# Fv variants against an endonuclease domain-containing protein

The target was an endonuclease domain-containing protein from Alphaproteobacteria.

Target sequence: MRAPDFIRDRAKQLRHGMTLAERLLWIMLRRNARGMHFRRQHPVGPFILDFYCAEARLCIEIDGPVHDEADRIGRDLRRSAWLEKEGIRILRFTPAEVEFRPAYVLATITQATTGS

Starting Fv, numbered sequentially along each chain: VH: EVQLVQSGAEVKKPGSSVKVSCKASGGDFIFAAISWVRQAPGQGLEWMGAILQVFAEINYAQKFQGRVTITADESTSTAYMELSSLRSEDTAVYYCAREDDDNVSLAYWGQGTLVTVSS VL: NFMLTQPHSVSESPGKTVTISCTRSSGSIRANYVQWYQQRPGSAPTTVIYENSKRASGVPDRFSGSIDSSSNSASLTISGLKTEDEADYYCQSNDSSIETVVFGGGTKLTVL

The two are predicted to dock like this:
């Protein structure tokens, strides 16, 4: 599904303002490309995915702040339902996991891309 | 704007060592791999190794394992390559090169450092 | 470990099209992105193509890159050749399993 133009414009803006965890994860993902090509801040339908691999139909998301709990739960439910309908799997990590447990994060992603 | 500035040319005797510096400016130093690539006269590009400071990763080409030491100093944004037990075959231009911010291409190159090994 | 093999030299007339090949010796050409660099005499290399087919900033659209699984190779194609295109061209890929960089042997392009 092709994202609307305003979503694609927003995705470009977000790619310029990456957090530390997003930056670290991107360095891991771009270097470990065994035919699995990840894109950052990828627009799909009405959503912008943190990291997406079309070959594996796999989205990787880094958890956001907790202060918007009610809105976050609603957005997460709609996002998950839409992605499930499109056959896209989601892996979620916290910023702390990416920053302090990079081997765990990479191993989990690698397992998801290989299906084992 | 990312720029890489290397130390000046050196003339060395066989059996000695050389240490070439590469000062980076205009970017985030620890988040991009810095590679060292040499080119002997009339020859192609030869990758020697790289450092990625954020993960404390250093990788060497097998050919140079044991003779090359790559280090970096975050406080000065400077990478170093030291090659020991120099031979005449080590005469080359030595480049540092930094990954692009967004992909794995070597987007930024130093001006090169000529190292001449002769008696 | 794999090698990338390029022709030693290619030549073509101004205004014509040239293709420089880069063949991977083992494993799939699709497994790792291919980059292309241009190097003029006395200068450091500069990026022309990254991620198989994307042009670096400032590179004219007459430069294009592609990969082909059946020949296990990458290609740099330069159309509308100009005399300023005369340079050495290197393909490059990564062995992501051991975090090494692999360069092709280089191709000298002569524009006659």
């Amino acid at each position: 599904m092709r994202a609307p133009d305003f979503i694609r414009d927003r995705a470009k803006q977000l790619r310029h303002g990456m957090t530390l965890a997003e930056r670290l994860l991107w360095i891991m993902l771009r270097r470990n490309a065994r035919g699995m090509h990840f894109r950052r801040q990828h627009p799909v339908g009405p959503f912008i995915l943190d990291f997406y691999c079309a070959e594996a139909r796999l989205c990787i998301e880094i958890d956001g702040p907790v202060h918007d709990e009610a809105d976050r739960i609603g957005r997460d439910l709609r996002r998950s339902a839409w992605l499930e309908k499109e056959g896209i799997r989601i892996l979620r990590f916290t910023p702390a996991e990416v920053e302090f447990r990079p081997a765990y994060v990479l191993a989990t992603i690698t397992q998801a891309t290989t299906g084992s | 704007e990312v720029q890489l500035v290397q130390s000046g040319a050196e003339v060395k005797k066989p059996g000695s060592s050389v240490k070439v510096s590469c000062k980076a400016s205009g970017g985030d130093f620890i988040f991009a791999a810095i590679s060292w690539v040499r080119q002997a006269p009339g020859q192609g590009l030869e990758w020697m190794g790289a450092i990625l400071q954020v993960f404390a990763e250093i990788n060497y080409a097998q050919k140079f394992q044991g003779r090359v030491t790559i280090t970096a100093d975050e406080s000065t944004s400077t990478a170093y390559m030291e090659l020991s037990s120099l031979r005449s075959e080590d005469t080359a231009v030595y480049y540092c090169a930094r990954e692009d911010d967004d992909n794995v291409s070597l987007a930024y190159w130093g001006q090169g450092t000529l190292v001449t090994v002769s008696s | 470990n794999f090698m990338l093999t390029q022709p030693h030299s290619v030549s073509e007339s101004p205004g014509k099209t040239v293709t420089i090949s880069c063949t991977r010796s083992s494993g799939s050409i699709r497994a790792n992105y291919v980059q292309w660099y241009q190097q003029r005499p006395g200068s450091a290399p500069t990026t022309v193509i990254y991620e198989n087919s994307k042009r670096a900033s400032g590179v004219p659209d007459r430069f294009s890159g592609s990969i082909d699984s059946s020949s296990n190779s990458a290609s740099l194609t330069i159309s509308g050749l100009k005399t300023e295109d005369e340079a050495d061209y290197y393909c490059q890929s990564n062995d992501s399993s051991i975090e090494t960089v692999v360069f092709g042997g280089g191709t000298k392009l002569t524009v006659l």

All structures, gains, losses and ties below were computed, not measured.

## VH F31W, VH F55W, VL K54E

Tried F to W at VH positions 31 and 55, with K to E at VL position 54; predicted binding dropped sharply. The phenylalanines had covered target helix residues L20, R23, L24, I27 and M28. Tryptophan may have been too bulky, but the mutant could not be placed reliably, leaving the cause open.

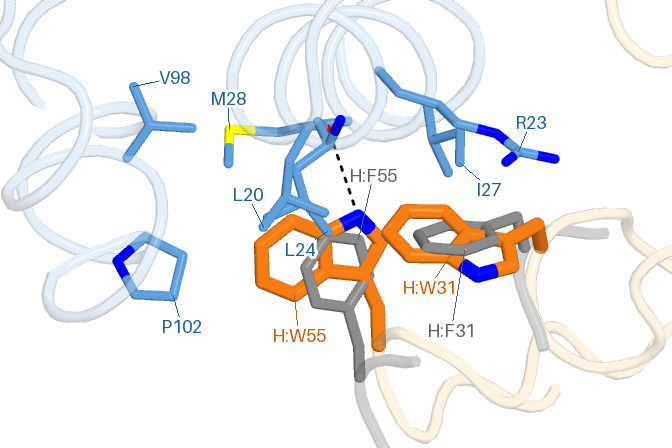
VH F31W and F55W near target L20, R23, L24, I27 and M28, with old side chains gray, new ones orange and target residues blue. These views use one predicted model apiece and draw its polar contacts as dashes; the text follows the consensus of the predictions, so the two can differ.

## VH F55I, VL S96E

The mutant with F to I at VH position 55 and S to E at VL position 96 was predicted to bind less well. Isoleucine only grazed target L24 and I27 and missed M28, while VH D102 lost its backbone hydrogen bond to target W26. Closer contact from VL E96 to target R31 and A33 apparently did not compensate. The start remained the running best.

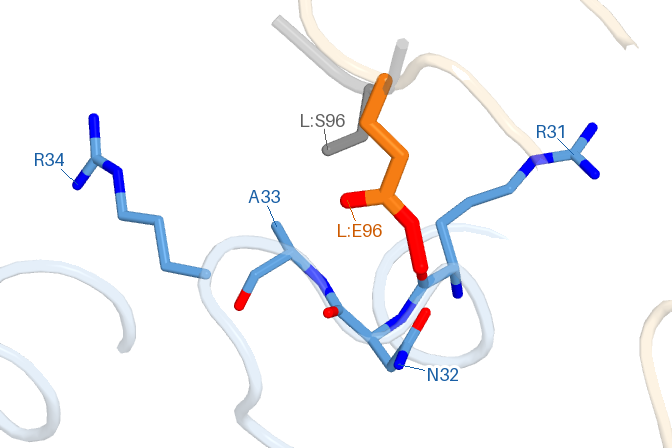
VL S96E beside target R31, N32, A33 and R34.

## VH V104L, VL E99R

Computed affinity following V to L at VH position 104 and E to R at VL position 99 turned out higher. The longer leucine reached target R31 as well as R30. VL R99 hydrogen-bonded to target N32, despite lying near positively charged R31. Elsewhere, hydrogen bonds formed to target W26, A33 and H37. Neither substitution could be credited alone, and both entered the running best.

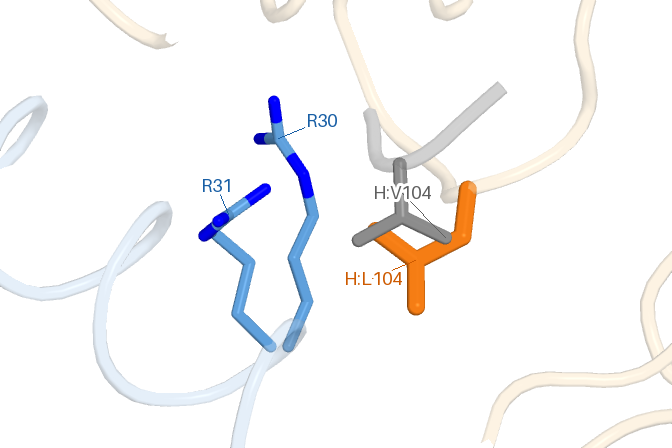
VH V104L beside target R30 and R31.

## VH D102L, VL A31L, VL S97Y

Tried D to L at VH position 102, A to L at VL position 31 and S to Y at VL position 97; modelled binding rose. Both larger VL side chains settled against target loop residue R34, whose long side chain offers surface for leucine and aromatic rings. VH L102 traded a salt bridge with target R40 for nonpolar contact. All three were carried forward.

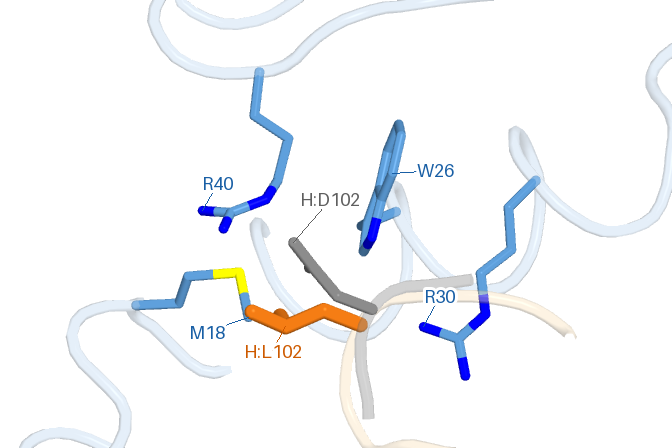
VH D102L among target M18, W26, R30 and R40.

## VH L102D, VL N32D

With L to D at VH position 102 and N to D at VL position 32, the Fv was expected to bind about as well as the running best, which was kept. VH D102 recovered its salt bridge to target R40 and side-chain hydrogen bond to W26, while VL D32 gave up a bond to the backbone of target A33. These effects may have cancelled.

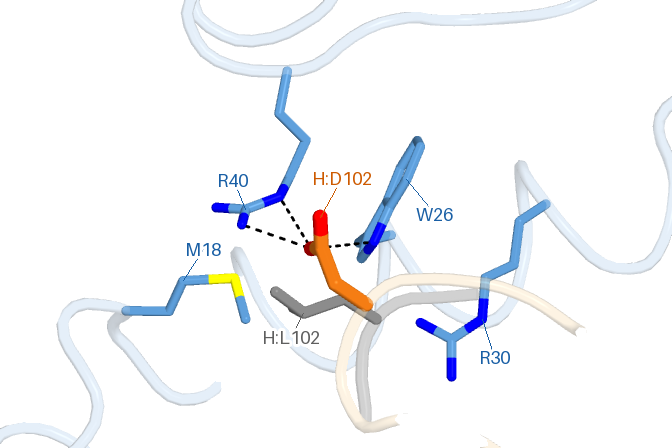
VH L102D among target M18, W26, R30 and R40.

## VH I30S, VL N32I, VL Y97T

Predicted affinity following I to S at VH position 30, N to I at VL position 32 and Y to T at VL position 97 was far lower. VH position 30 made no lasting contact either way. Isoleucine could not supply the hydrogen bond to target A33, threonine lost touch with R34, and VL R30 lost its bond to target H37, suggesting a loosened hold on the loop.

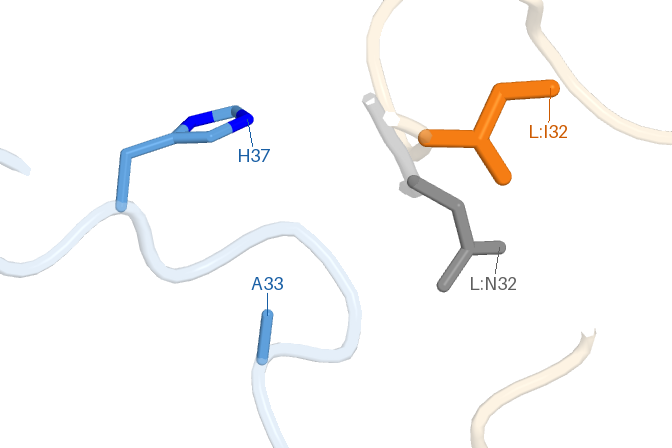
VL N32I near target A33 and H37.

## VH V54L, VH L104Q

Tried V to L at VH position 54 and L to Q at VH position 104; computed binding fell steeply. The original residues had rested against target L24 and R30, respectively. No dependable complex emerged, so contacts could not explain the loss.

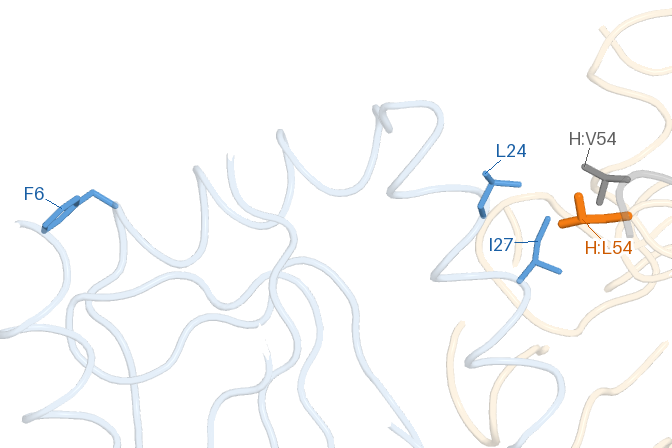
VH V54L near target F6, L24 and I27.

## VH L102D, VL N32D, VL R99H

The mutant with L to D at VH position 102, N to D at VL position 32 and R to H at VL position 99 was predicted to bind better, and became the running best. The aspartate pair alone had tied, which pointed to histidine in this background. It kept the hydrogen bond to target N32 and added one to the backbone of R31. Being mostly neutral, it probably also suited this arginine-rich surface better than arginine did.

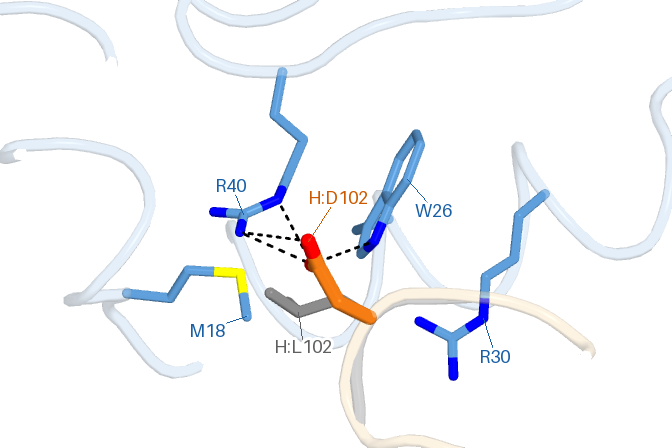
VH L102D with target M18, W26, R30 and R40.

## VH N59Q, VH D100W, VH D101W

Modelled affinity following N to Q at VH position 59 and D to W at VH positions 100 and 101 came out lower. VH Q59 and W100 made no persistent contact. VH W101 lay against target M18 and R40, but the backbone hydrogen bond to target R30 vanished, as did that arginine's salt bridge with VH E99. Releasing it probably outweighed the new contact.

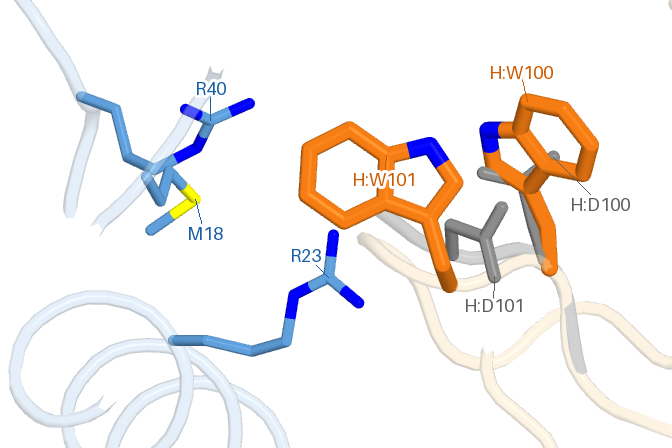
VH D101W and D100W near target M18, R23 and R40.

## VH F55L, VH E99Y, VL H99L

Tried F to L at VH position 55, E to Y at VH position 99 and H to L at VL position 99; predicted binding dropped heavily. The substitutions removed a ring from the hydrophobic patch, the acid pairing with target R30 and R31, and histidine's hydrogen-bonding groups. Without a trustworthy structure, their shares remained unknown.

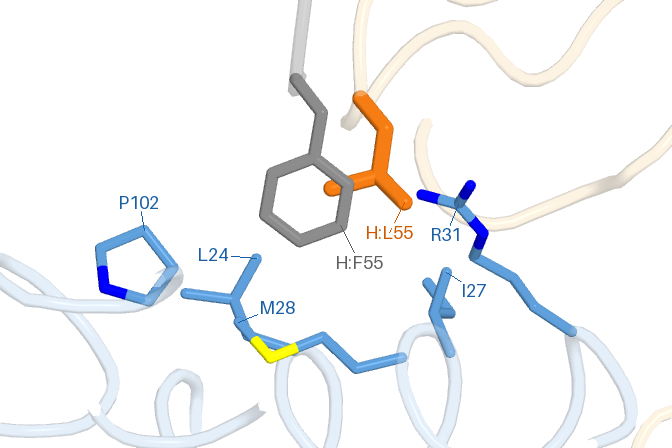
VH F55L near target L24, I27 and M28.

## VH F31I, VL Y33F, VL S96D

Combining F to I at VH position 31, Y to F at VL position 33 and S to D at VL position 96 was expected to weaken binding greatly. VH I31 retained target R23 but lost L20 and I27. VL F33 still met target H37. VL D96 hydrogen-bonded to the loop backbone, but neither it nor VL L31 lay snugly against target R34. Reduced packing at both sites was a plausible cause.

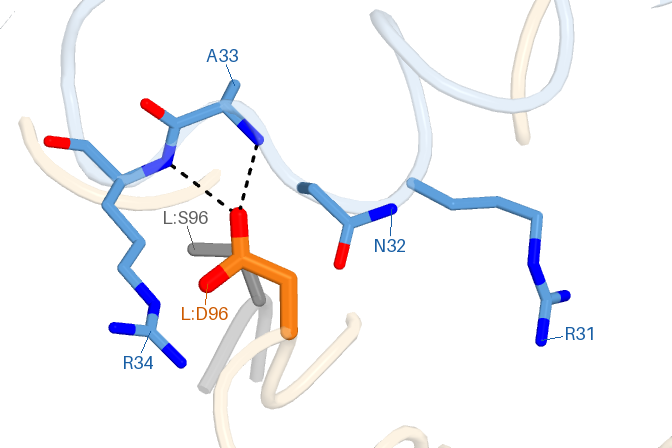
VL S96D beside target R31, N32, A33 and R34.

## VH F31W, VH E57L, VL Y97D

Computed affinity following F to W at VH position 31, E to L at VH position 57 and Y to D at VL position 97 was lower. Tryptophan added contact with target L24, and VL D97 exchanged ring packing for a salt bridge with target R34. However, salt bridges from VH position 57 to target R31 and from VH E99 to target R30 disappeared, perhaps at greater cost.

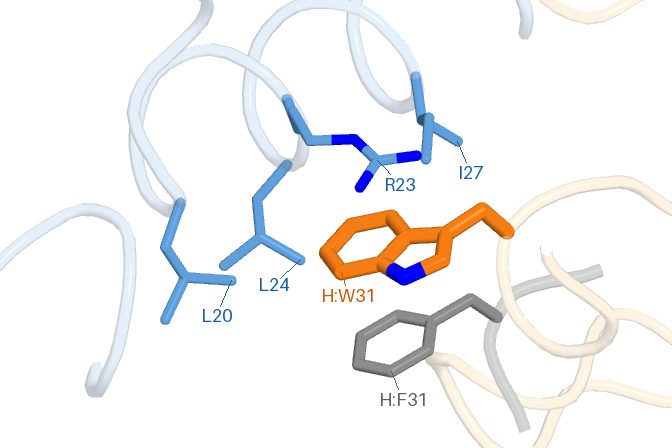
VH F31W against target L20, R23, L24 and I27.

## VH F31L, VH L104P, VL Y97I

Tried F to L at VH position 31, L to P at VH position 104 and Y to I at VL position 97; modelled binding declined. VL I97 still contacted target R34, but VH L31 only brushed the target helix and VH P104 scarcely reached target R30. The smaller side chains apparently filled these sites less well.

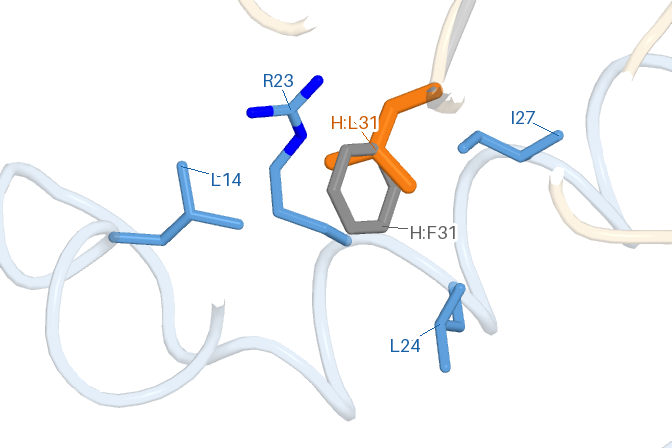
VH F31L near target R23, L24 and I27, with the old binder superimposed on the new pose.

## VH V54W, VH E57K, VL H99Y

The mutant with V to W at VH position 54, E to K at VH position 57 and H to Y at VL position 99 was predicted to bind less well. Both aromatics gained contacts, tryptophan with target L20 and L24 and tyrosine around target R31, N32 and R34. Lysine, however, forfeited the salt bridge to target R31, and histidine's bond to that residue's backbone went too. As with leucine at VH position 57, losing the acid may have mattered.

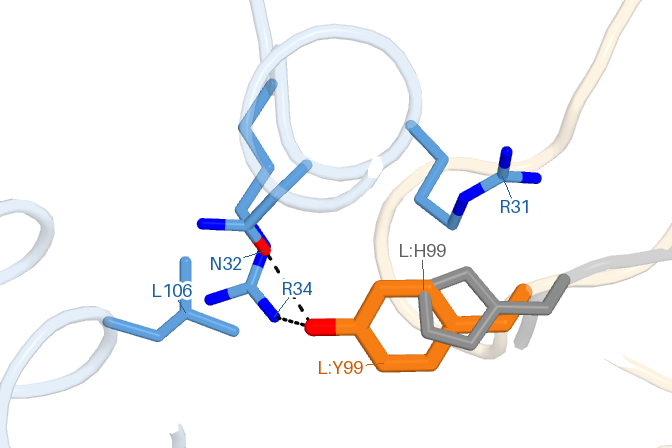
VL H99Y near target R31, N32 and R34.

## Overall best and what the predictions favored

The best design carried VH L104 and VL L31, D32, Y97 and H99, and was predicted to bind far better than the start.

Final Fv: VH: EVQLVQSGAEVKKPGSSVKVSCKASGGDFIFAAISWVRQAPGQGLEWMGAILQVFAEINYAQKFQGRVTITADESTSTAYMELSSLRSEDTAVYYCAREDDDNLSLAYWGQGTLVTVSS VL: NFMLTQPHSVSESPGKTVTISCTRSSGSIRLDYVQWYQQRPGSAPTTVIYENSKRASGVPDRFSGSIDSSSNSASLTISGLKTEDEADYYCQSNDSYIHTVVFGGGTKLTVL

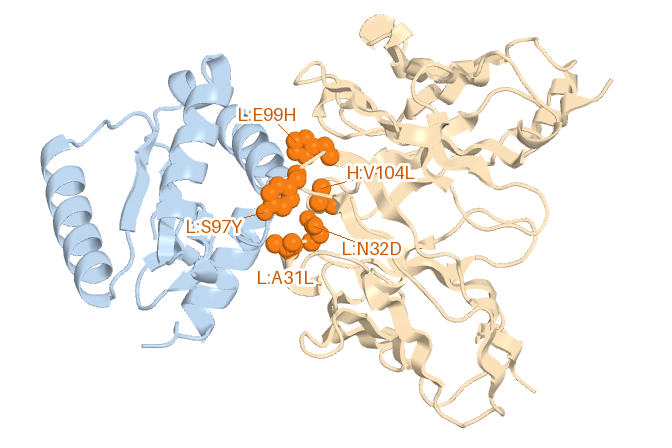
The final complex, with the target pale blue, the binder pale orange and side chains differing from the start as orange spheres.

The predictions favored phenylalanines at VH positions 31 and 55 over the hydrophobic helix face, and acids at VH positions 28, 57, 99 and 102 opposite target R23, R30, R31 and R40. Arginines also served as packing surfaces, target R30 for VH L104 and target R34 for VL L31 and Y97. At VL position 99, hydrogen-bonding histidine had the clearest individual support.

Mutants that resized either phenylalanine, removed the acid at VH position 57 or 99, or replaced VH L104 or VL Y97 all fared worse. Each carried other substitutions too, so the predictions argued only tentatively for avoiding any one of these changes.